User: What surface does this minibinder cover on its target, a bacterial ABC transporter ATP-binding protein?

Target: MSHHIVELKDVTYTYPDQTEALRGLSVRITHGESVAIVGANGSGKTTLLSHLIGVLFPTSGSINIGGYPVTKKTLPHVRRAVGMVFQNSDDQLFMPTVYDDVAFGPLNLGLPPEEVDARVIASLTTVGALHLKDRTPYRLSGGQKRSVAIATVLAMDPCILVMDEPTAGLDPAARRQLINLLKTFEHTKIIATHDLDLVLDLCARTVVLSAGTVIADGPTLDIFNNEELLNKAHLEKPFRMQGCPICHPPKR

Starting binder: MTKREIFVEVVMEYKDRIGNEEAVKKMVEKLEARGFNKEFLILVFGALTKPMAERIIKMMRARQ

Here is the predicted structure of the unmutated complex.
């Protein structure tokens, strides 16, 4: 059994239109790590996340999650272990009430009604959204929708949280609240984002994607201090690392 | 039409074929064409059972 909770070995993926989105990608993640996936649009981030949740399967190579190879036969185990928070919360929230959205997954697992209720209450309490349980998700603020979307994932009791641009579209207060919440989670976290200041707050390790491959994988501070690497990946340093514009004006 | 109404419309069309791989593919295609996120739909319909689909339809009709 591998000591890695996530293991991709030489994964390739070609879309039906012949686009090679992953071109031999290998990543190994240890239980409890918080890992950022960064890269420009078209680098393979979305395609990678779709593989982690069993929506796409490799053209070649292999993926193991929690000791299970990712195949059509093992999908129930993989999807139980991995919870996905989508960039647009409206894509993920579709039931009549907040309670119904959070209950959907546990009900679909066939859990007893008492356990479903307990999970809904616990998950909404964790995200600070219990008071919203009877509200229509459509009428929530963007920050409230994000909290409820996270609760829908937590209710499934996953080992791994996969998040696609989790701070996108949030005002500064909602962004800070989300970051503070995520810091309390002990799950293995895989966060695809271009919000590099978020990465500094949450992820000790960063994986840099370019053209469907990993071009760097290491300590976040080492990655963000490597200007040559960031330029190659079409990324800029996090704002907090750029210095004072008055005292240390940007290069050129 | 709201996203909820669109979702119910498509699920109603395929209610007797829930769990069928071809039906799931068609539902995903129809809803994606109406602006839904494909990855989410694959996750939802890949786990959806007939009793749960009936529950969704009932709950959404009661809220109209």
């Amino acid at each position: 059994m591998s000591h890695h909770i996530v293991e991709l070995k030489d994964v390739t993926y070609t879309y039906p239109d012949q686009t090679e989105a992953l071109r031999g990608l290998s990543v190994r993640i240890t239980h409890g790590e918080s890992v950022a996936i960064v890269g420009a649009n078209g680098s393979g981030k979305t395609t990678l996340l779709s593989h982690l949740i069993g929506v796409l399967f490799p053209t070649s190579g292999s993926i193991n999650i929690g000791g299970y190879p990712v195949t059509k036969k093992t999908l129930p185990h993989v999807r139980r272990a991995v919870g996905m928070v989508f960039q647009n919360s409206d894509d993920q929230l579709f039931m009549p009430t907040v309670y119904d959205d959070v209950a959907f997954g546990p009900l679909n697992l066939g859990l007893p009604p008492e356990e479903v209720d307990a999970r809904v209450i616990a998950s909404l309490t964790t995200v600070g959204a219990l008071h919203l349980k009877d509200r229509t998700p459509y009428r929530l603020s963007g920050g409230q929708k994000r909290s409820v979307a996270i609760a829908t994932v937590l209710a499934m009791d996953p080992c791994i949280l996969v998040m696609d641009e989790p701070t996108a579209g949030l005002d500064p207060a909602a962004r800070r609240q989300l970051i503070n919440l995520l810091k309390t989670f002990e799950h293995t976290k895989i966060i695809a984002t271009h919000d590099l200041d978020l990465v500094l707050d949450l992820c000790a390790r960063t994986v840099v994607l370019s053209a469907g491959t990993v071009i760097a994988d290491g300590p976040t501070l080492d990655i963000f201090n490597n200007e040559e690497l960031l330029n190659k990946a079409h990324l800029e340093k996090p704002f907090r690392m750029q210095g004072c514009p008055i005292c240390h004006p940007p290069k050129r | 039409m709201t996203k909820r109404e669109i979702f119910v419309e498509v699920v109603m069309e395929y209610k007797d074929r829930i769990g069928n791989e071809e039906a799931v593919k068609k539902m995903v295609e129809k809803l994606e064409a109406r602006g839904f996120n494909k990855e989410f739909l694959i996750l939802v319909f890949g786990a959806l059972t007939k009793p749960m689909a009936e529950r969704i339809i009932k709950m959404m009709r009661a809220r109209q």

Expert: It covers a largely hydrophobic stretch of loops and helices, including target V55, F86, F94, M95, P96, F104 and L107, along with polar residues such as D91 and N108. All structures and outcomes here are computed from models of the interface, not measured.

User: What does I56F do to the starting binder?

Expert: Binder I56, in helix 4, rests against target M95 and F104. The mutation leaves predicted stability about the same. Phenylalanine reaches the same partners, so its extra bulk apparently adds little. The starting design remains the parent, the best design so far, on which each mutant is built.

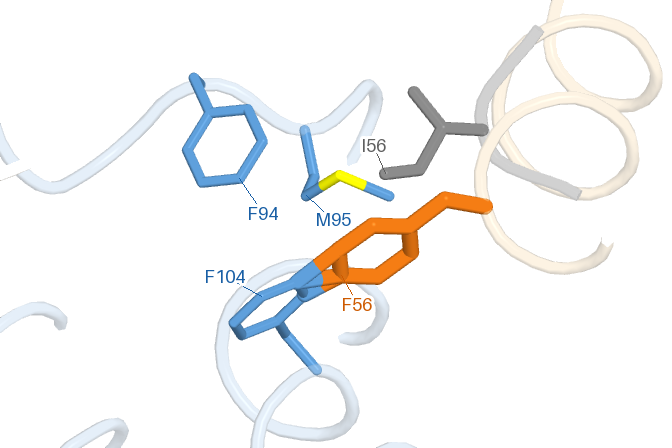
I56F near target F94, M95 and F104, with the old side chain gray, the new one orange and target residues blue. In every panel, a dashed line is a polar contact in that particular model; the discussion ignores those that don't recur across predictions.

User: What about L48S?

Expert: L48, in a binder loop, only grazes target N108. Serine is predicted to destabilize the complex, so leucine stays. The mutant has no reliably modelled binding position, and such a faint contact hardly explains the loss. Leucine may support the loop's shape.

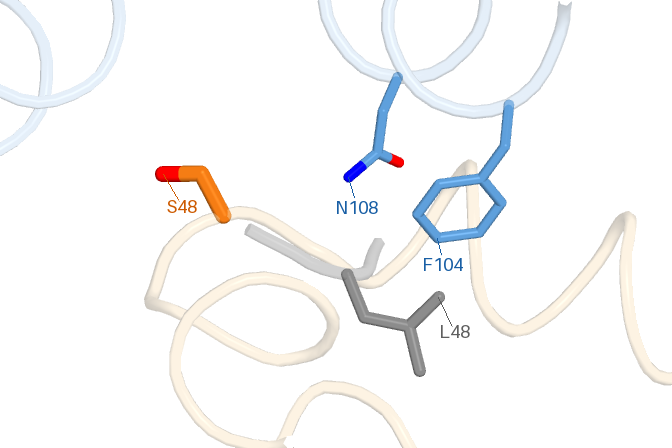
L48S laid onto the parent's pose, near target F104 and N108.

User: And L43I?

Expert: Binder L43, in helix 3, lies against target I53, V55, R79 and F86. Predicted stability hardly moves, and the parent stands. Isoleucine keeps the hydrophobic partners but loses R79, while binder T49 gains hydrogen bonds to target N108. These changes may offset each other.

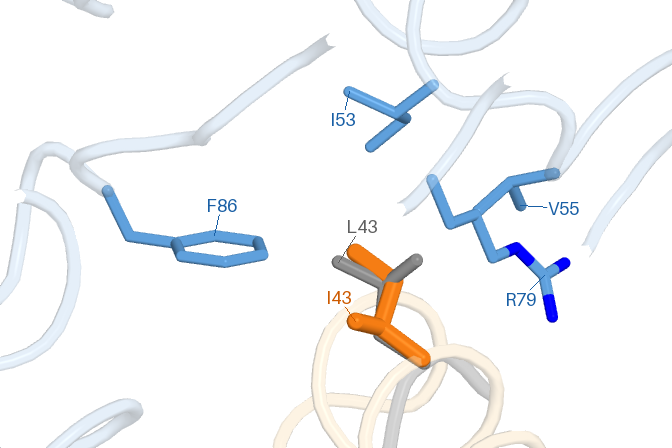
L43I beside target I53, V55, R79 and F86.

User: How does M60Y+R63S fare?

Expert: Both sit in binder helix 4, where M60 touches target M95 and P96, and R63 touches target P96 and T97. The pair is predicted to stabilize the complex greatly, and this mutant becomes the parent. Neither new residue keeps a steady hold on the target. Elsewhere, binder E21 gains a salt bridge to target K72, and binder T49 gains hydrogen bonds to target N108. The binder may settle into a better position, though neither mutation can be credited alone.

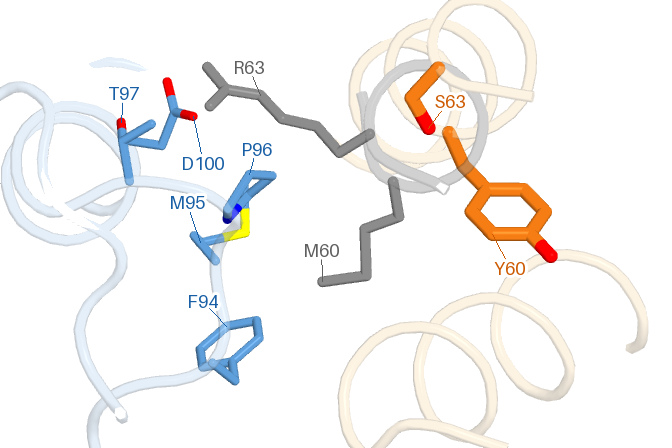
M60Y+R63S with target F94, M95, P96, T97 and D100.

User: What happens with E39F?

Expert: Binder E39, in helix 3, leans on target V55 and F86. The prediction is essentially unchanged, so glutamate stays. The ring contacts target S50, V55 and L56 but not F86, and binder K3 loses its hydrogen bond to the backbone of target D90. This looks like an even trade of contacts.

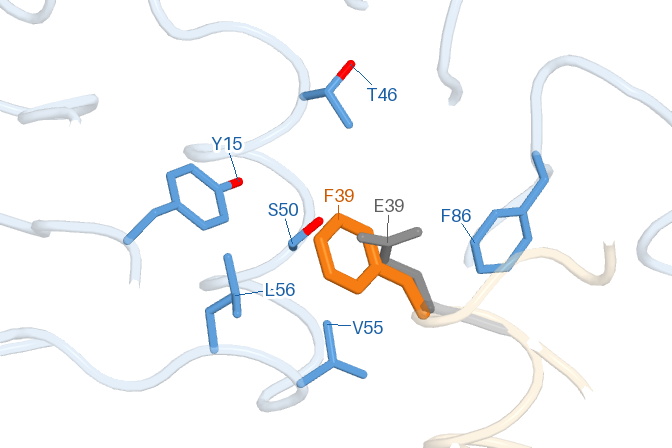
E39F among target Y15, T46, S50, V55, L56 and F86.

User: And K3Y?

Expert: In the parent, K3 of helix 1 donates that hydrogen bond to the backbone of target D90. Tyrosine is predicted to destabilize the complex and is not kept. It lies against target D90 and D91 without the bond, and binder N37 loses its hydrogen bond to D91, although binder I56 gains contact with target M95. A flexible, positive side chain probably suits this acidic patch better than an aromatic ring.

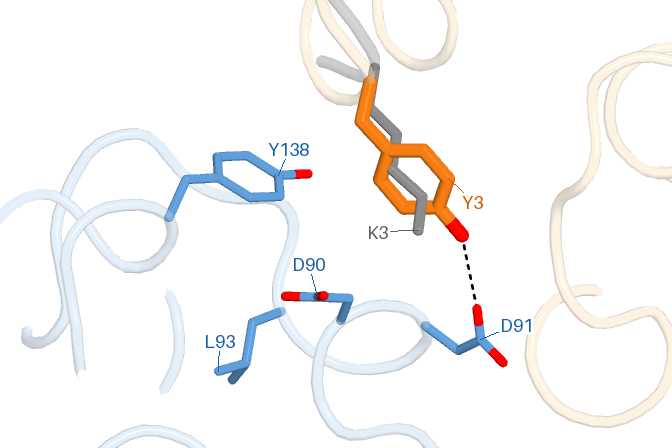
K3Y near target D90, D91, L93 and Y138.

User: What does I56L do?

Expert: In this parent, binder I56 touches only target F104. Leucine is predicted to stabilize the complex, and it is carried forward. It reaches both target M95 and F104, and binder R4 also gains contact with M95. Leucine is the same size as isoleucine but branches farther from the backbone, which may fit this space better and generally suits a helix.

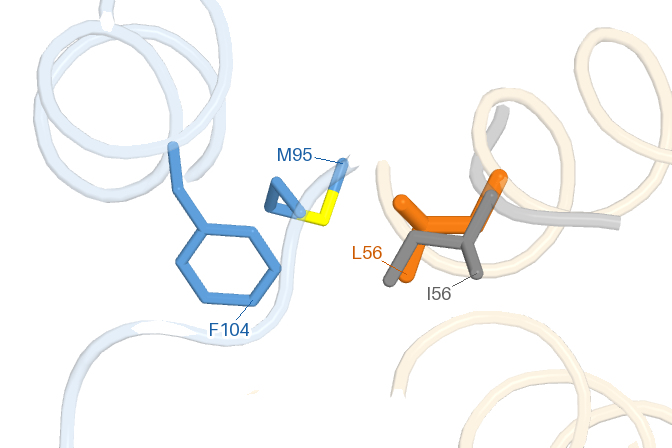
I56L beside target M95 and F104.

User: How about L48S+R55L?

Expert: Binder L48 brushes target F104 and N108, while R55, in binder helix 4, rests on target L107. Together the mutations are predicted to destabilize the complex severely, and both are dropped. The modelled placement is too uncertain to give new contacts. L48S was unfavorable alone in an earlier parent and plausibly contributes, but the share due to R55L is unknown.

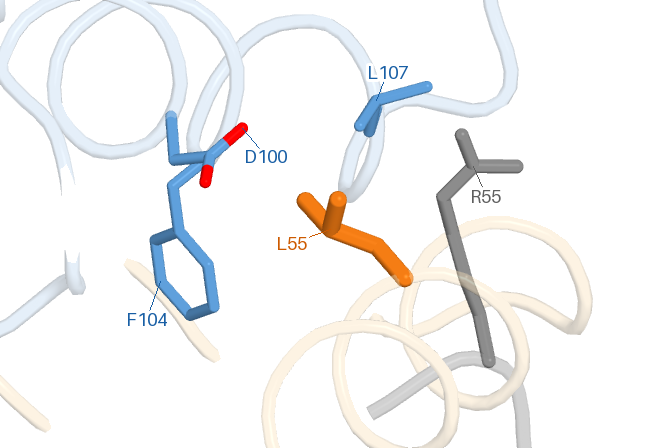
The R55L mutation with target D100, F104 and L107.

User: What comes of R4F?

Expert: Binder R4, in helix 1, makes a backbone-to-backbone hydrogen bond with target F94 and lies over target M95 and P96. A large stabilization of the complex is predicted, making this mutant the parent. Phenylalanine preserves those contacts, while binder K3 now touches target F94 and hydrogen-bonds to the backbone of target L93. The ring likely matches the nonpolar methionine and proline better than charged arginine does, and may seat the helix more snugly.

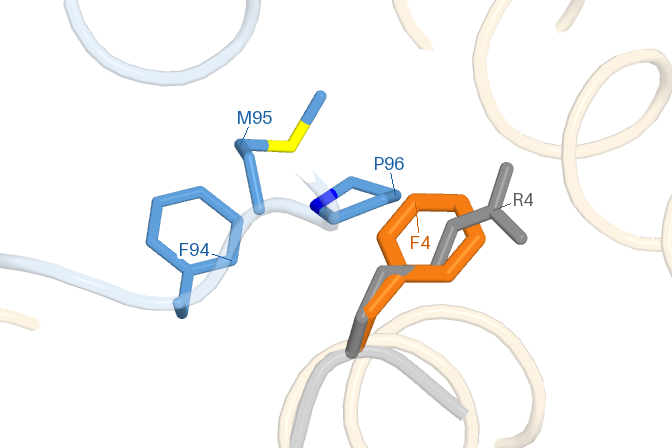
R4F against target F94, M95 and P96.

User: And F4I+L56M?

Expert: Binder F4 has the contacts just described, and binder L56 spans target M95 and F104. This combination is predicted to destabilize the complex sharply, so the parent stays. I4 retains only P96, losing the backbone bond, and M56 retains only F104. Binder K3 also loses target F94. Neither new side chain reaches M95, a plausible cause, but their effects cannot be separated.

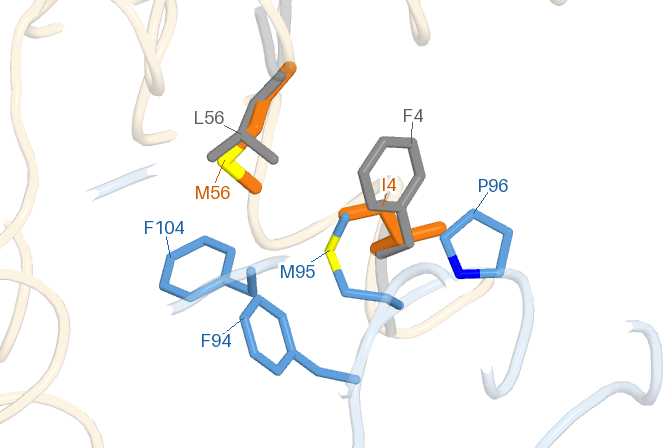
F4I+L56M with target F94, M95, P96 and F104.

User: What about N37D?

Expert: N37, in a binder loop, touches target F86 and D91 and hydrogen-bonds to D91. The mutant is predicted to be about as stable as the parent and is not adopted. Aspartate still touches D91, but loses the hydrogen bond and brings like charges together. That would usually be costly, and the contacts do not explain why it is tolerated.

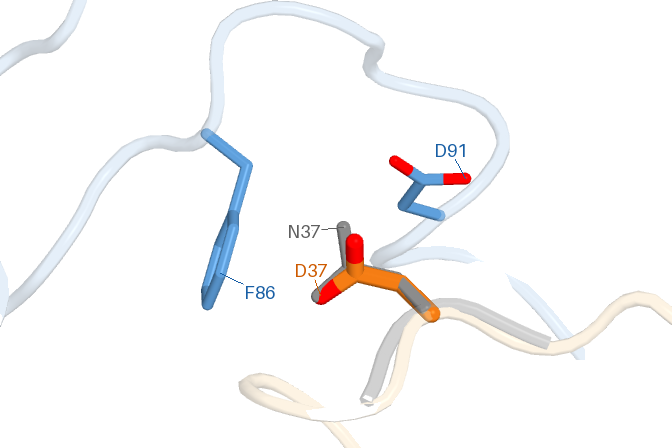
N37D near target F86 and D91.

User: How does F7I compare with the parent?

Expert: Binder F7, in helix 1, sits against target F94. The swap is predicted to be roughly neutral, and F7 stays. Isoleucine still meets F94. Binder L48 settles onto target F104, while binder K3 loses its bond to target L93. Hydrophobic contact seems sufficient here, with or without a ring.

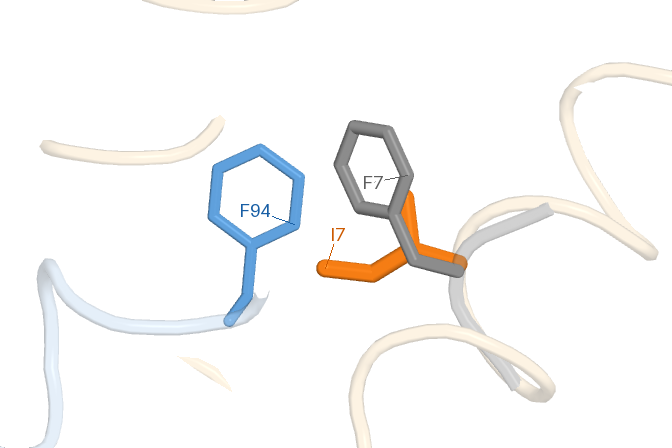
F7I beside target F94.

User: What does E21M do?

Expert: Binder E21, in helix 2, forms the salt bridge with target K72. Predicted stability holds level, leaving the parent in place. Methionine makes no lasting target contact. The bridge therefore seems to contribute little, perhaps because water solvates those charges about as well as they satisfy each other.

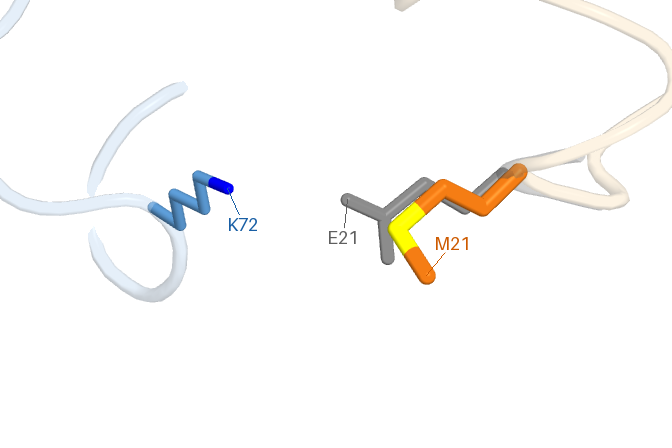
E21M near target K72.

User: And L43G?

Expert: Binder L43 still contacts target I53, V55, R79 and F86. Removing its side chain makes no appreciable difference to predicted stability, and the parent is retained. Glycine only skims R79, while the backbone of binder G46 gains a hydrogen bond to that arginine. The new bond may compensate, or the leucine may matter less than its contacts suggest.

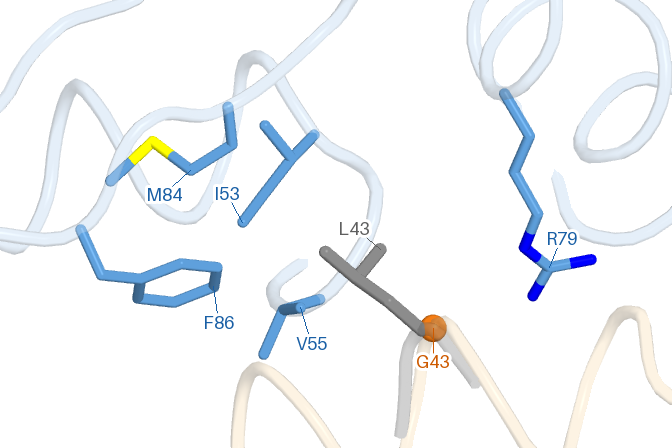
L43G with target I53, V55, R79, M84 and F86.

User: What happens with L48N?

Expert: Binder L48 makes only glancing contact with target F104 and N108. Asparagine is predicted to destabilize the complex, so it is set aside. It just brushes N108, and contacts shift widely. Binder K3, E21 and A47 lose their polar links to target L93, K72 and N108, respectively. Meanwhile binder F36 meets target F94, and binder I42 and R55 gain hydrogen bonds to target R79 and N108. As with serine, a polar replacement may disturb a loop that helps position the binder.

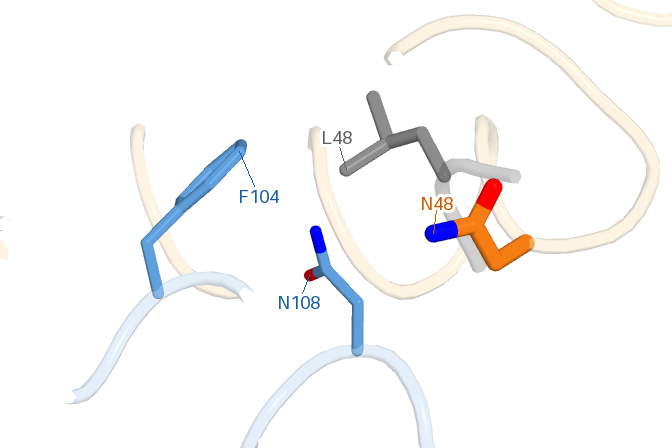
L48N near target F104 and N108.

User: Which design ranks highest overall?

Expert: The one carrying R4F+I56L+M60Y+R63S. Relative to the start, these mutations are predicted to stabilize the complex greatly, and the interface is modelled with confidence.

Final binder: MTKFEIFVEVVMEYKDRIGNEEAVKKMVEKLEARGFNKEFLILVFGALTKPMAERLIKMYRASQ

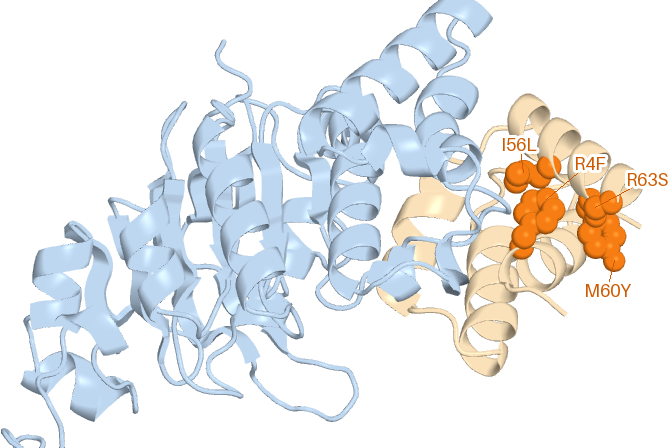
The final complex, with the target pale blue, the binder pale orange and the R4F+I56L+M60Y+R63S side chains as orange spheres.

User: What does this target want from a binder?

Expert: The predictions favor hydrophobic cover over target F94, M95, P96 and F104. That means phenylalanine at binder position 4, with its backbone bonded to F94, and leucine at 56, spanning M95 and F104. They also favor binder Y60 and S63 as a pair, though neither holds the target directly, and lysine over tyrosine at position 3, beside target D90 and D91.

Binder F40, V44, M52 and M59 supply further nonpolar contact, and A47 and T49 hydrogen-bond to target N108, but no mutant tests them. Binder positions 7, 21, 37, 39 and 43 tolerate the replacements tried, without a clear gain.

The predictions argue against combining F4I with L56M, which loses their contact with target M95, and against small polar residues at binder position 48, where leucine is favored despite scarcely reaching the target.